Side-chain swaps in an antibody Fv against a DinB-like domain-containing protein

The target is a DinB-like domain-containing protein (residues unprefixed): MRTTELLLDELNRVFGGNAWHGPALRNLLDGVSEKQSVARPLPNAHSILELVVHVGTWMDVVARRLAGNVVDSTTVPDWSDVTKRSWRGVIEELERAQSRLCDAVARMSTDDLQSPVPGKQLTKHEEILGVLNHTVYHSGQISLLKKS

The starting Fv (heavy chain H:, light chain L:, each numbered sequentially): VH: EVQLQQSGPELVQPGASVKISCKTSGYKFTATRMHWVKQSHGKSLEWIGGINAGILTTSYKQSFKDKATLTVDKSSSTAYMELNSLTSEDSAVYYCATNSPYYWGQGTLVTVSA VL: DILLTQSPAILSVSPGERVSFSCRASQSVSYNFHWFQQRINGSPRLLIEYTSLLASGIPSRFSGSGSGTDFTLTINSVESEDIADYYCQQDKGSPATFGSGTKLEIK

Predicted complex (target, then binder):
């Protein structure tokens, strides 16, 4: 199995299921109500809605970088204002972001993985691992918030 | 090489249903979403909905929620769209398309005749 | 829904001329903005992905620019094979939406 196929498989597993670590992100979002999504049970932490928007934002950043864009992190709306966002709409946007990321990885050759991300010193392989880990990291936060 | 091969033209009566197929090859079918797009004669493209072939989640434009049903058959790498309760307003060319990069099927003409 | 307004509806130019297509979004779509070509009796074909990235196999005479709400597709020197309809599309917001299209005619 090519390295790109392994990375793609892991991206799908952490998002949609049979992840090694536990519940996949999309599975965690099942059963979260709109009221629960905007709640802030920890006042100094982000809501589930904010976390989902944040994860989707960085999936899109990585997809753009893999496609050849120079995306300076300082220009990214890291934590967007969610006051006008609907929970169902945000989930649909997250699914599209995941799909764009997976498409970008699926069209890469193994040799492309060793190439640097445009404008950065990280390889594309490292960038993909970064967004994979980022998804799992915030899934853990969502899992805890869901229980509050 | 990615290919999306759609089923052939349909001529149907009002009130009938039609099921359009989109068979894929050269692409990891379960990795991404399949989208469906309507193009009425002389009009712009209109997104109908999408389905993630791996986790089977669907989304629809609200105006199509009661009109279209999206399904997949993973074993044949084929996506389907069923249109129900057809009227003359449903006469159009219907496309399947992958998410980025957008590969498109050749289109399926559906004609609803009085 | 995010409305995409394309202008003009028809562009009529001579071979070799530079032409620009305009598309305006009713709200910001960030960089999730794409351009498609559709020749007569053909399927849509991706030209520009993510505002400015040339799709694989597309001639370098095509380019895209813009951000936020105002986007432009440019053909630097029009060729006869470029006769087609051109559509903009956003897929940042739900639902994904397309512009009404601009027809390119060659004199």
């Amino acid at each position: 199995m090519r390295t790109t196929e392994l990375l793609l498989d892991e991206l799908n597993r952490v998002f949609g299921g049979n992840a090694w670590h536990g519940p996949a992100l999309r599975n965690l979002l099942d059963g979260v109500s709109e009221k629960q999504s905007v709640a802030r049970p920890l006042p100094n932490a982000h809501s589930i809605l904010e976390l989902v928007v944040h994860v989707g934002t960085w999936m899109d950043v990585v997809a753009r970088r893999l496609a050849g864009n120079v995306v300076d992190s300082t220009t990214v709306p890291d934590w967007s204002d969610v006051t006008k966002r609907s929970w169902r709409g945000v989930i649909e946007e997250l699914e599209r972001a995941q799909s764009r990321l997976c498409d970008a990885v699926a069209r890469m050759s193994t040799d492309d993985l060793q190439s640097p991300v445009p404008g950065k010193q990280l390889t594309k392989h490292e960038e993909i691992l970064g967004v994979l880990n980022h998804t799992v990291y915030h899934s853990g936060q969502i899992s805890l918030l869901k229980k509050s | 090489e990615v290919q999306l091969q759609q089923s052939g033209p349909e001529l149907v009566q009002p009130g009938a249903s039609v099921k359009i197929s989109c068979k894929t090859s050269g692409y990891k079918f379960t990795a991404t979403r399949m989208h469906w797009v309507k193009q009425s004669h002389g009009k712009s493209l209109e997104w109908i909905g999408g389905i993630n072939a791996g986790i089977l989640t669907t989304s629809y434009k609200q105006s199509f929620k009661d009109k279209a049903t999206l399904t997949v058959d993973k074993s044949s790498s084929t996506a389907y769209m069923e249109l129900n309760s057809l009227t003359s307003e449903d006469s159009a060319v219907y496309y399947c398309a992958t998410n980025s990069p957008y590969y498109w099927g050749q289109g399926t003409l559906v004609t609803v005749s009085a | 829904d995010i409305l995409l307004t394309q202008s003009p509806a028809i562009l009529s130019v001579s071979p070799g001329e530079r032409v620009s297509f305009s598309c305006r979004a009713s709200q910001s779509v960030s960089y999730n903005f794409h351009w498609f070509q559709q020749r007569i009796n053909g399927s849509p074909r991706l030209l520009i992905e993510y505002t400015s990235l040339l799709a694989s196999g597309i001639p370098s005479r095509f380019s895209g620019s813009g951000s936020g709400t105002d986007f432009t597709l440019t053909i630097n020197s029009v060729e006869s094979e470029d006769i087609a309809d051109y559509y903009c599309q956003q897929d940042k917001g739900s639902p994904a939406t397309f512009g009404s299209g601009t027809k390119l005619e060659i004199k």

Nothing here is measured in an assay; all structures and effects on binding are a model's predictions.

1. The swap H:Y27→Q, in CDR-H1, makes predicted binding weaker. The tyrosine hydrogen-bonds to D103, and the shorter glutamine may not reach, although the variant cannot be placed reliably enough to tell. The starting design is retained.

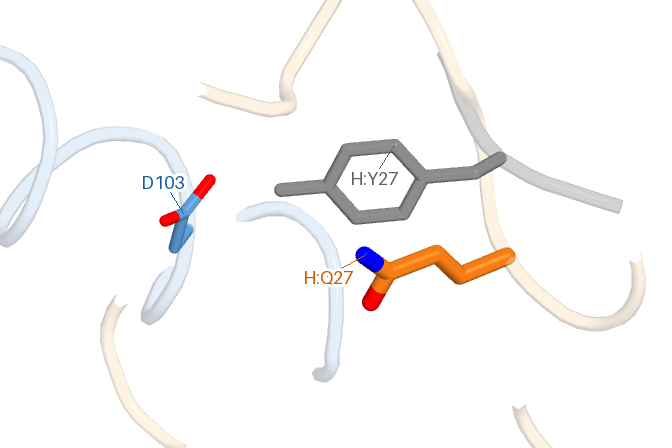
H:Y27→Q beside D103, with the old side chain in gray, the new one in orange and the target in blue. Each close-up shows one of several predicted models, with close polar atoms joined by dashes; the text follows the consensus of the predictions, so the two can differ.

2. With H:Y102→F, in CDR-H3, predicted binding is stronger. The tyrosine has no lasting contact, whereas phenylalanine lies against R107, perhaps fitting more easily without the hydroxyl. Although H:Y27 loses its bond to D103 and H:N99 leaves S99, the swap is kept.

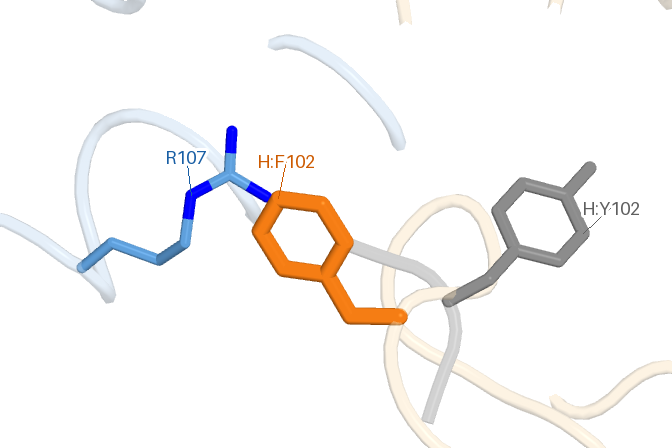
H:Y102→F beside target residue R107.

3. Combining H:S100→K, L:Y50→V and L:S94→T gives much weaker predicted binding, and all are discarded. Beforehand, H:S100 hydrogen-bonds to D103, L:Y50 rests on R64 and A67, and L:S94 hydrogen-bonds to E92. Contacts in three loops are thus altered together, and with the variant's placement uncertain, no single swap can be blamed.

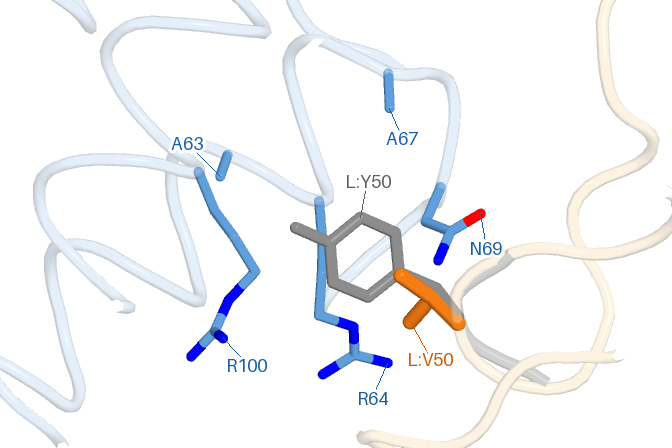
L:Y50→V laid onto the earlier pose, near A63, R64, A67, N69 and R100.

4. On its own, L:S94→K in CDR-L3 leaves predicted binding much weaker. The serine's partner, E92, might seem to welcome a lysine, yet no dependable binding geometry emerges. A long cationic side chain may be poorly tolerated near R88 and R96. Serine stays.

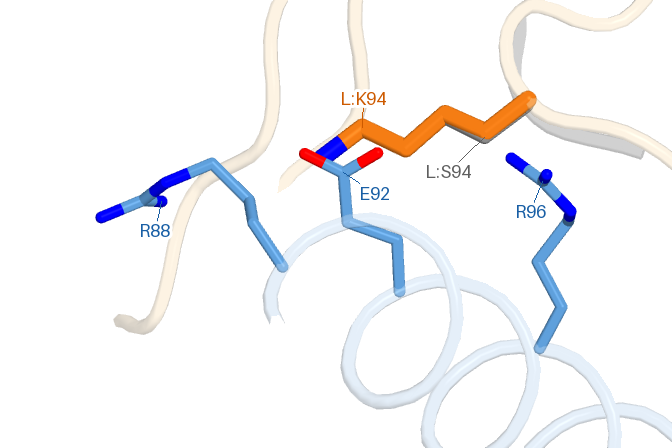
L:S94→K laid onto the earlier pose, near R88, E92 and R96.

5. After H:N99→L, in CDR-H3, predicted binding is much stronger. Asparagine rests against D103; leucine touches both D103 and R107, and its backbone hydrogen-bonds to R107. It probably suits the nonpolar stems of these charged helix residues. Elsewhere H:K28 meets E5, the H:T30 backbone bonds to N12 and L:L53 reaches N69, while H:R33 and H:T57 release E95. This becomes the best design so far.

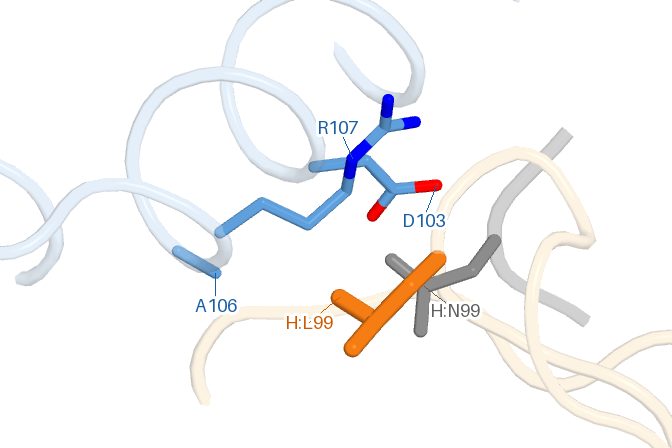
H:N99→L beside D103, A106 and R107.

6. This round introduces H:N52→F and H:I55→F in CDR-H2 with L:N32→F in CDR-L1, and predicted binding is stronger. Where the asparagines only graze the target, H:F52 sits against N12 and L:F32 against D60 and R100. H:F55 covers N12, G16 and G17, replacing isoleucine's contacts with F15 and G16. Broad rings plausibly fill loose spaces, although their separate contributions are unknown. All three are carried forward, despite lost hydrogen bonds from H:T30 to N12 and L:S94 to E92.

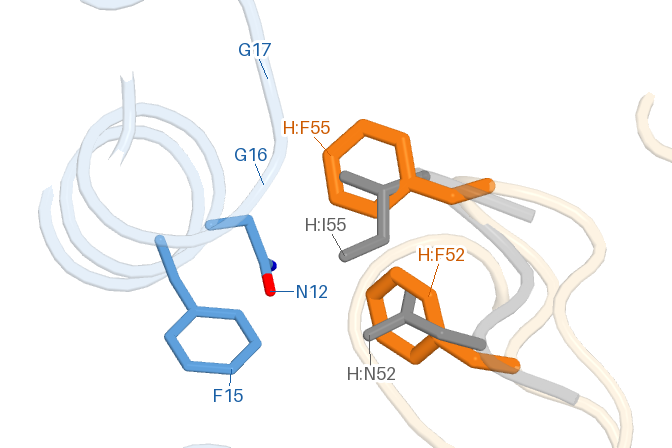
H:I55→F and H:N52→F beside N12, F15, G16 and G17.

7. Together, H:G54→A, H:L56→D and L:S94→K weaken predicted binding and are dropped. Neither CDR-H2 position engages the target steadily before or after, and L:K94 only brushes E92 and R96, as the serine now does. The contacts do not explain the decline.

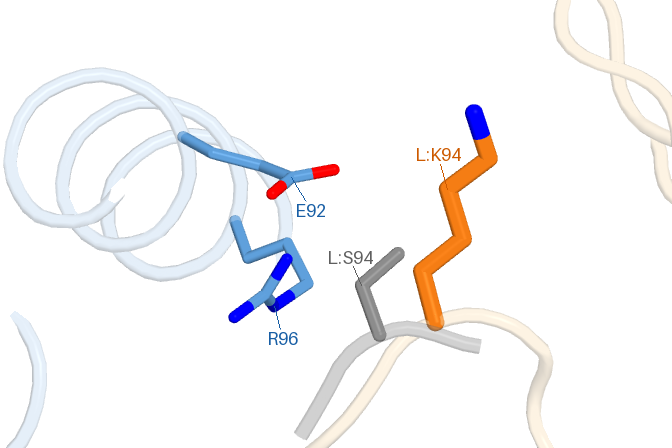
L:S94→K beside E92 and R96.

8. The swap H:T57→I, in CDR-H2, leaves predicted binding about the same. Threonine has been detached from E95 since round 5, and isoleucine finds no steady partner either, which probably explains the indifference. Threonine is retained.

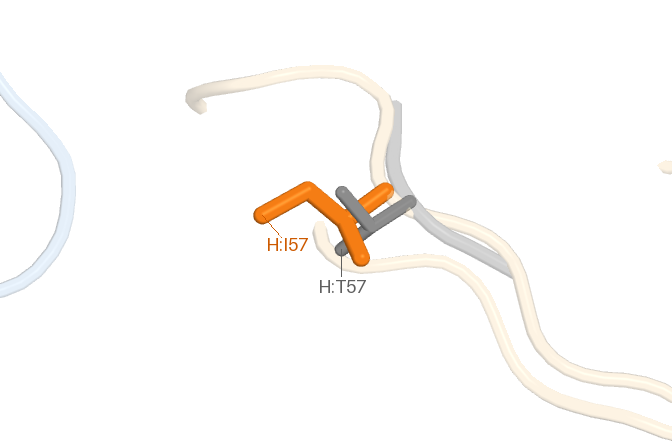
H:T57→I, with no target residue close enough to draw.

9. When H:R33→A, L:L53→T and L:S94→K are combined, predicted binding is much weaker. In CDR-L2, leucine's packing against A67 and G68 gives way to a threonine hydrogen bond with N69; the other two positions remain marginal contacts. The hydrogen bond from H:S100 to D103 and the salt bridge from L:D91 to R100 also vanish. These indirect losses may matter, but cannot be assigned to one swap. None of the three is kept.

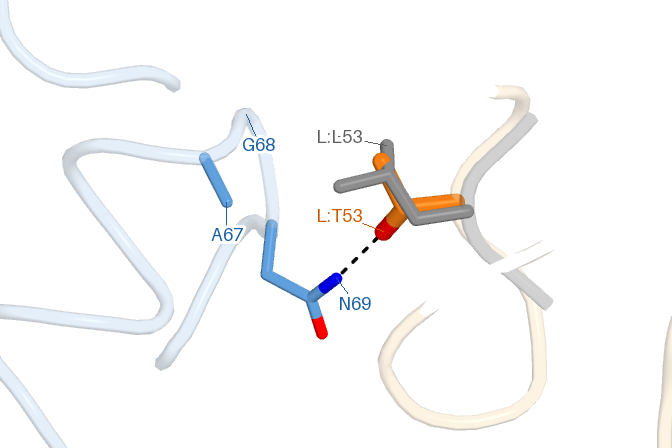
L:L53→T beside A67, G68 and N69.

10. Tried alone, H:G54→A leaves predicted binding essentially unchanged and is not adopted. Neither residue holds a contact with the target, although H:K28 gains one with L8. The decline in round 7 therefore more likely involves H:L56→D, L:S94→K or both.

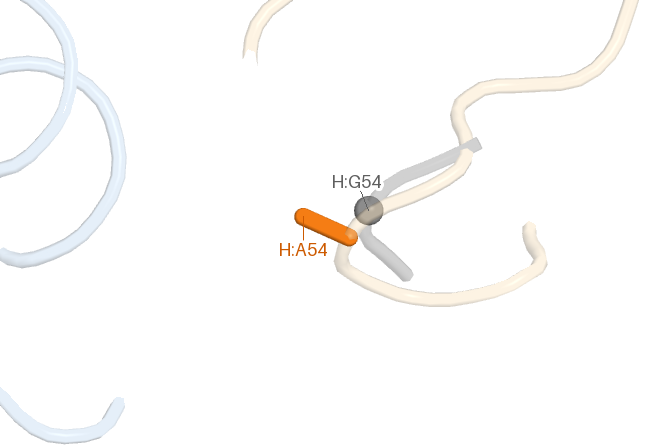
H:G54→A, with no target residue near enough to show.

11. Making H:L99→E yields much weaker predicted binding. The binder shifts, and glutamate abandons leucine's site on D103 and R107 for contact with S99 and salt bridges to R96 and R100. H:R33 regains E95, but backbone hydrogen bonds from H:S100 to D103 and L:K92 to R96 are lost. Repulsion from D103 may drive a rearrangement that the new charge pairs cannot repay. Leucine remains.

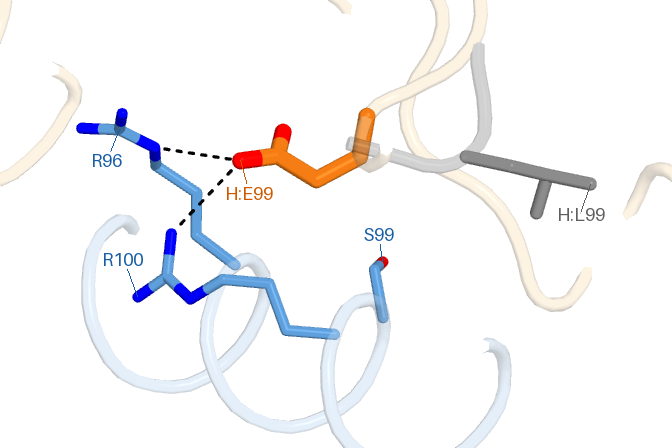
H:L99→E near R96, S99 and R100, with the old binder laid onto the new pose.

12. With L:Y50→T, in CDR-L2, predicted binding is weaker. Threonine hydrogen-bonds to N69 but gives up the ring's contact with R64 and A67. As in round 9, H:S100 loses a hydrogen bond to D103 and L:D91 its salt bridge to R100, suggesting that packing here steadies the wider interface. Tyrosine is kept.

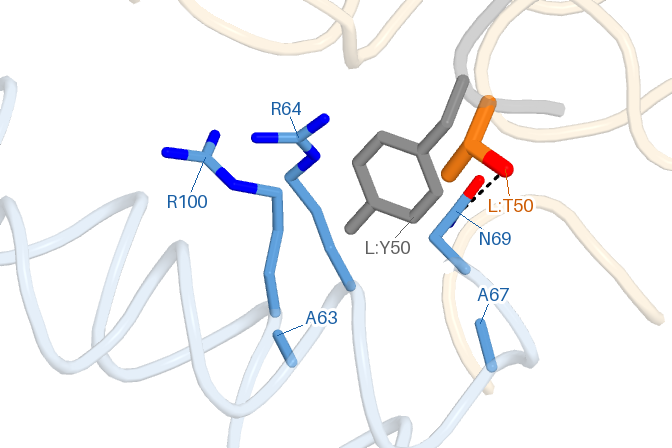
L:Y50→T among A63, R64, A67, N69 and R100.

13. The framework swap L:E49→R makes predicted binding much weaker. Glutamate forms a salt bridge with R107, whereas arginine hydrogen-bonds to the backbone of A67, and the bridge from L:D91 to R100 also breaks. Replacing attraction to R107 with a like charge is the probable cost, and the swap is rejected.

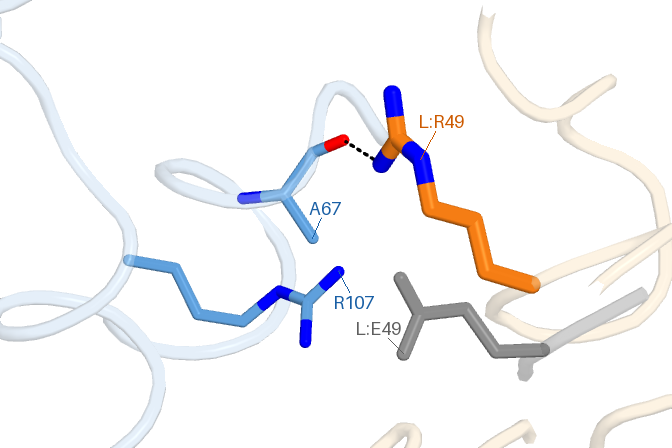
L:E49→R beside A67 and R107.

14. Under H:R33→N, H:F52→V and L:Y50→D, predicted binding is much weaker than for the best design so far. H:N33 hydrogen-bonds to S99, and L:D50 forms a salt bridge with R64 and a hydrogen bond with N69. However, H:V52 no longer reaches N12, the tyrosine's packing is gone, and L:K92 loses its backbone bond to R96. The new polar contacts seem not to replace two rings, though the effects cannot be separated. The set is discarded.

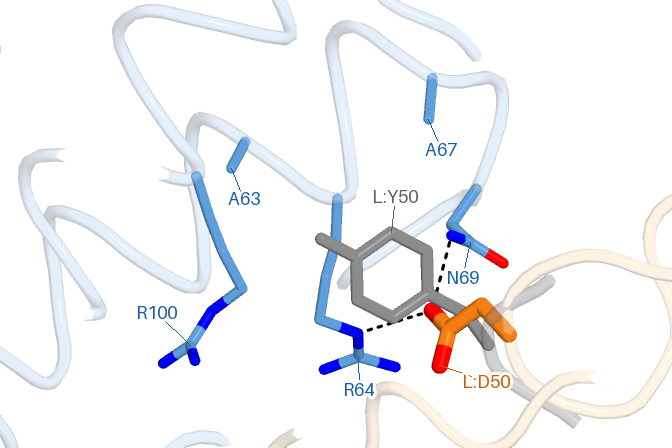
L:Y50→D among A63, R64, A67, N69 and R100.

The best design overall comes from round 6 and carries H:N52→F, H:I55→F, H:N99→L, H:Y102→F and L:N32→F. Its interface is modelled with confidence, and its predicted binding is much stronger than that of the starting design.

Its sequence is: VH: EVQLQQSGPELVQPGASVKISCKTSGYKFTATRMHWVKQSHGKSLEWIGGIFAGFLTTSYKQSFKDKATLTVDKSSSTAYMELNSLTSEDSAVYYCATLSPFYWGQGTLVTVSA VL: DILLTQSPAILSVSPGERVSFSCRASQSVSYFFHWFQQRINGSPRLLIEYTSLLASGIPSRFSGSGSGTDFTLTINSVESEDIADYYCQQDKGSPATFGSGTKLEIK

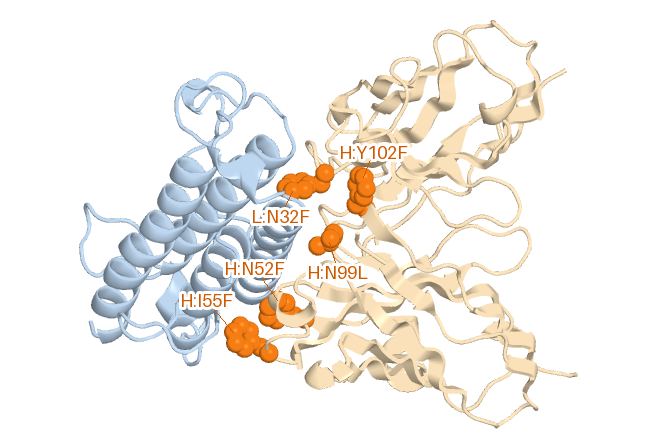
The final complex, with the target in pale blue, the binder in pale orange and side chains that differ from the start as orange spheres.

Although this target surface is rich in charges, the predictions favor covering it with nonpolar side chains while preserving selected polar pairs. The clearest case is the patch at D103 and R107, where single swaps support leucine at H:99, phenylalanine at H:102 and glutamate at L:49. Tyrosine is favored at L:50, against R64 and A67. Phenylalanines at H:52, H:55 and L:32, covering the N12 to G17 region and D60 and R100, are supported only as a group. The bonds from H:S100 to D103, L:D91 to R100 and the L:K92 backbone to R96 appear worth preserving, since their loss repeatedly accompanies weaker predicted binding.

The predictions disfavor glutamate at H:99, arginine at L:49, lysine at L:94 and glutamine at H:27, and show no gain from the modest swaps at H:54 and H:57. More broadly, they argue against surrendering established packing for a new hydrogen bond or salt bridge.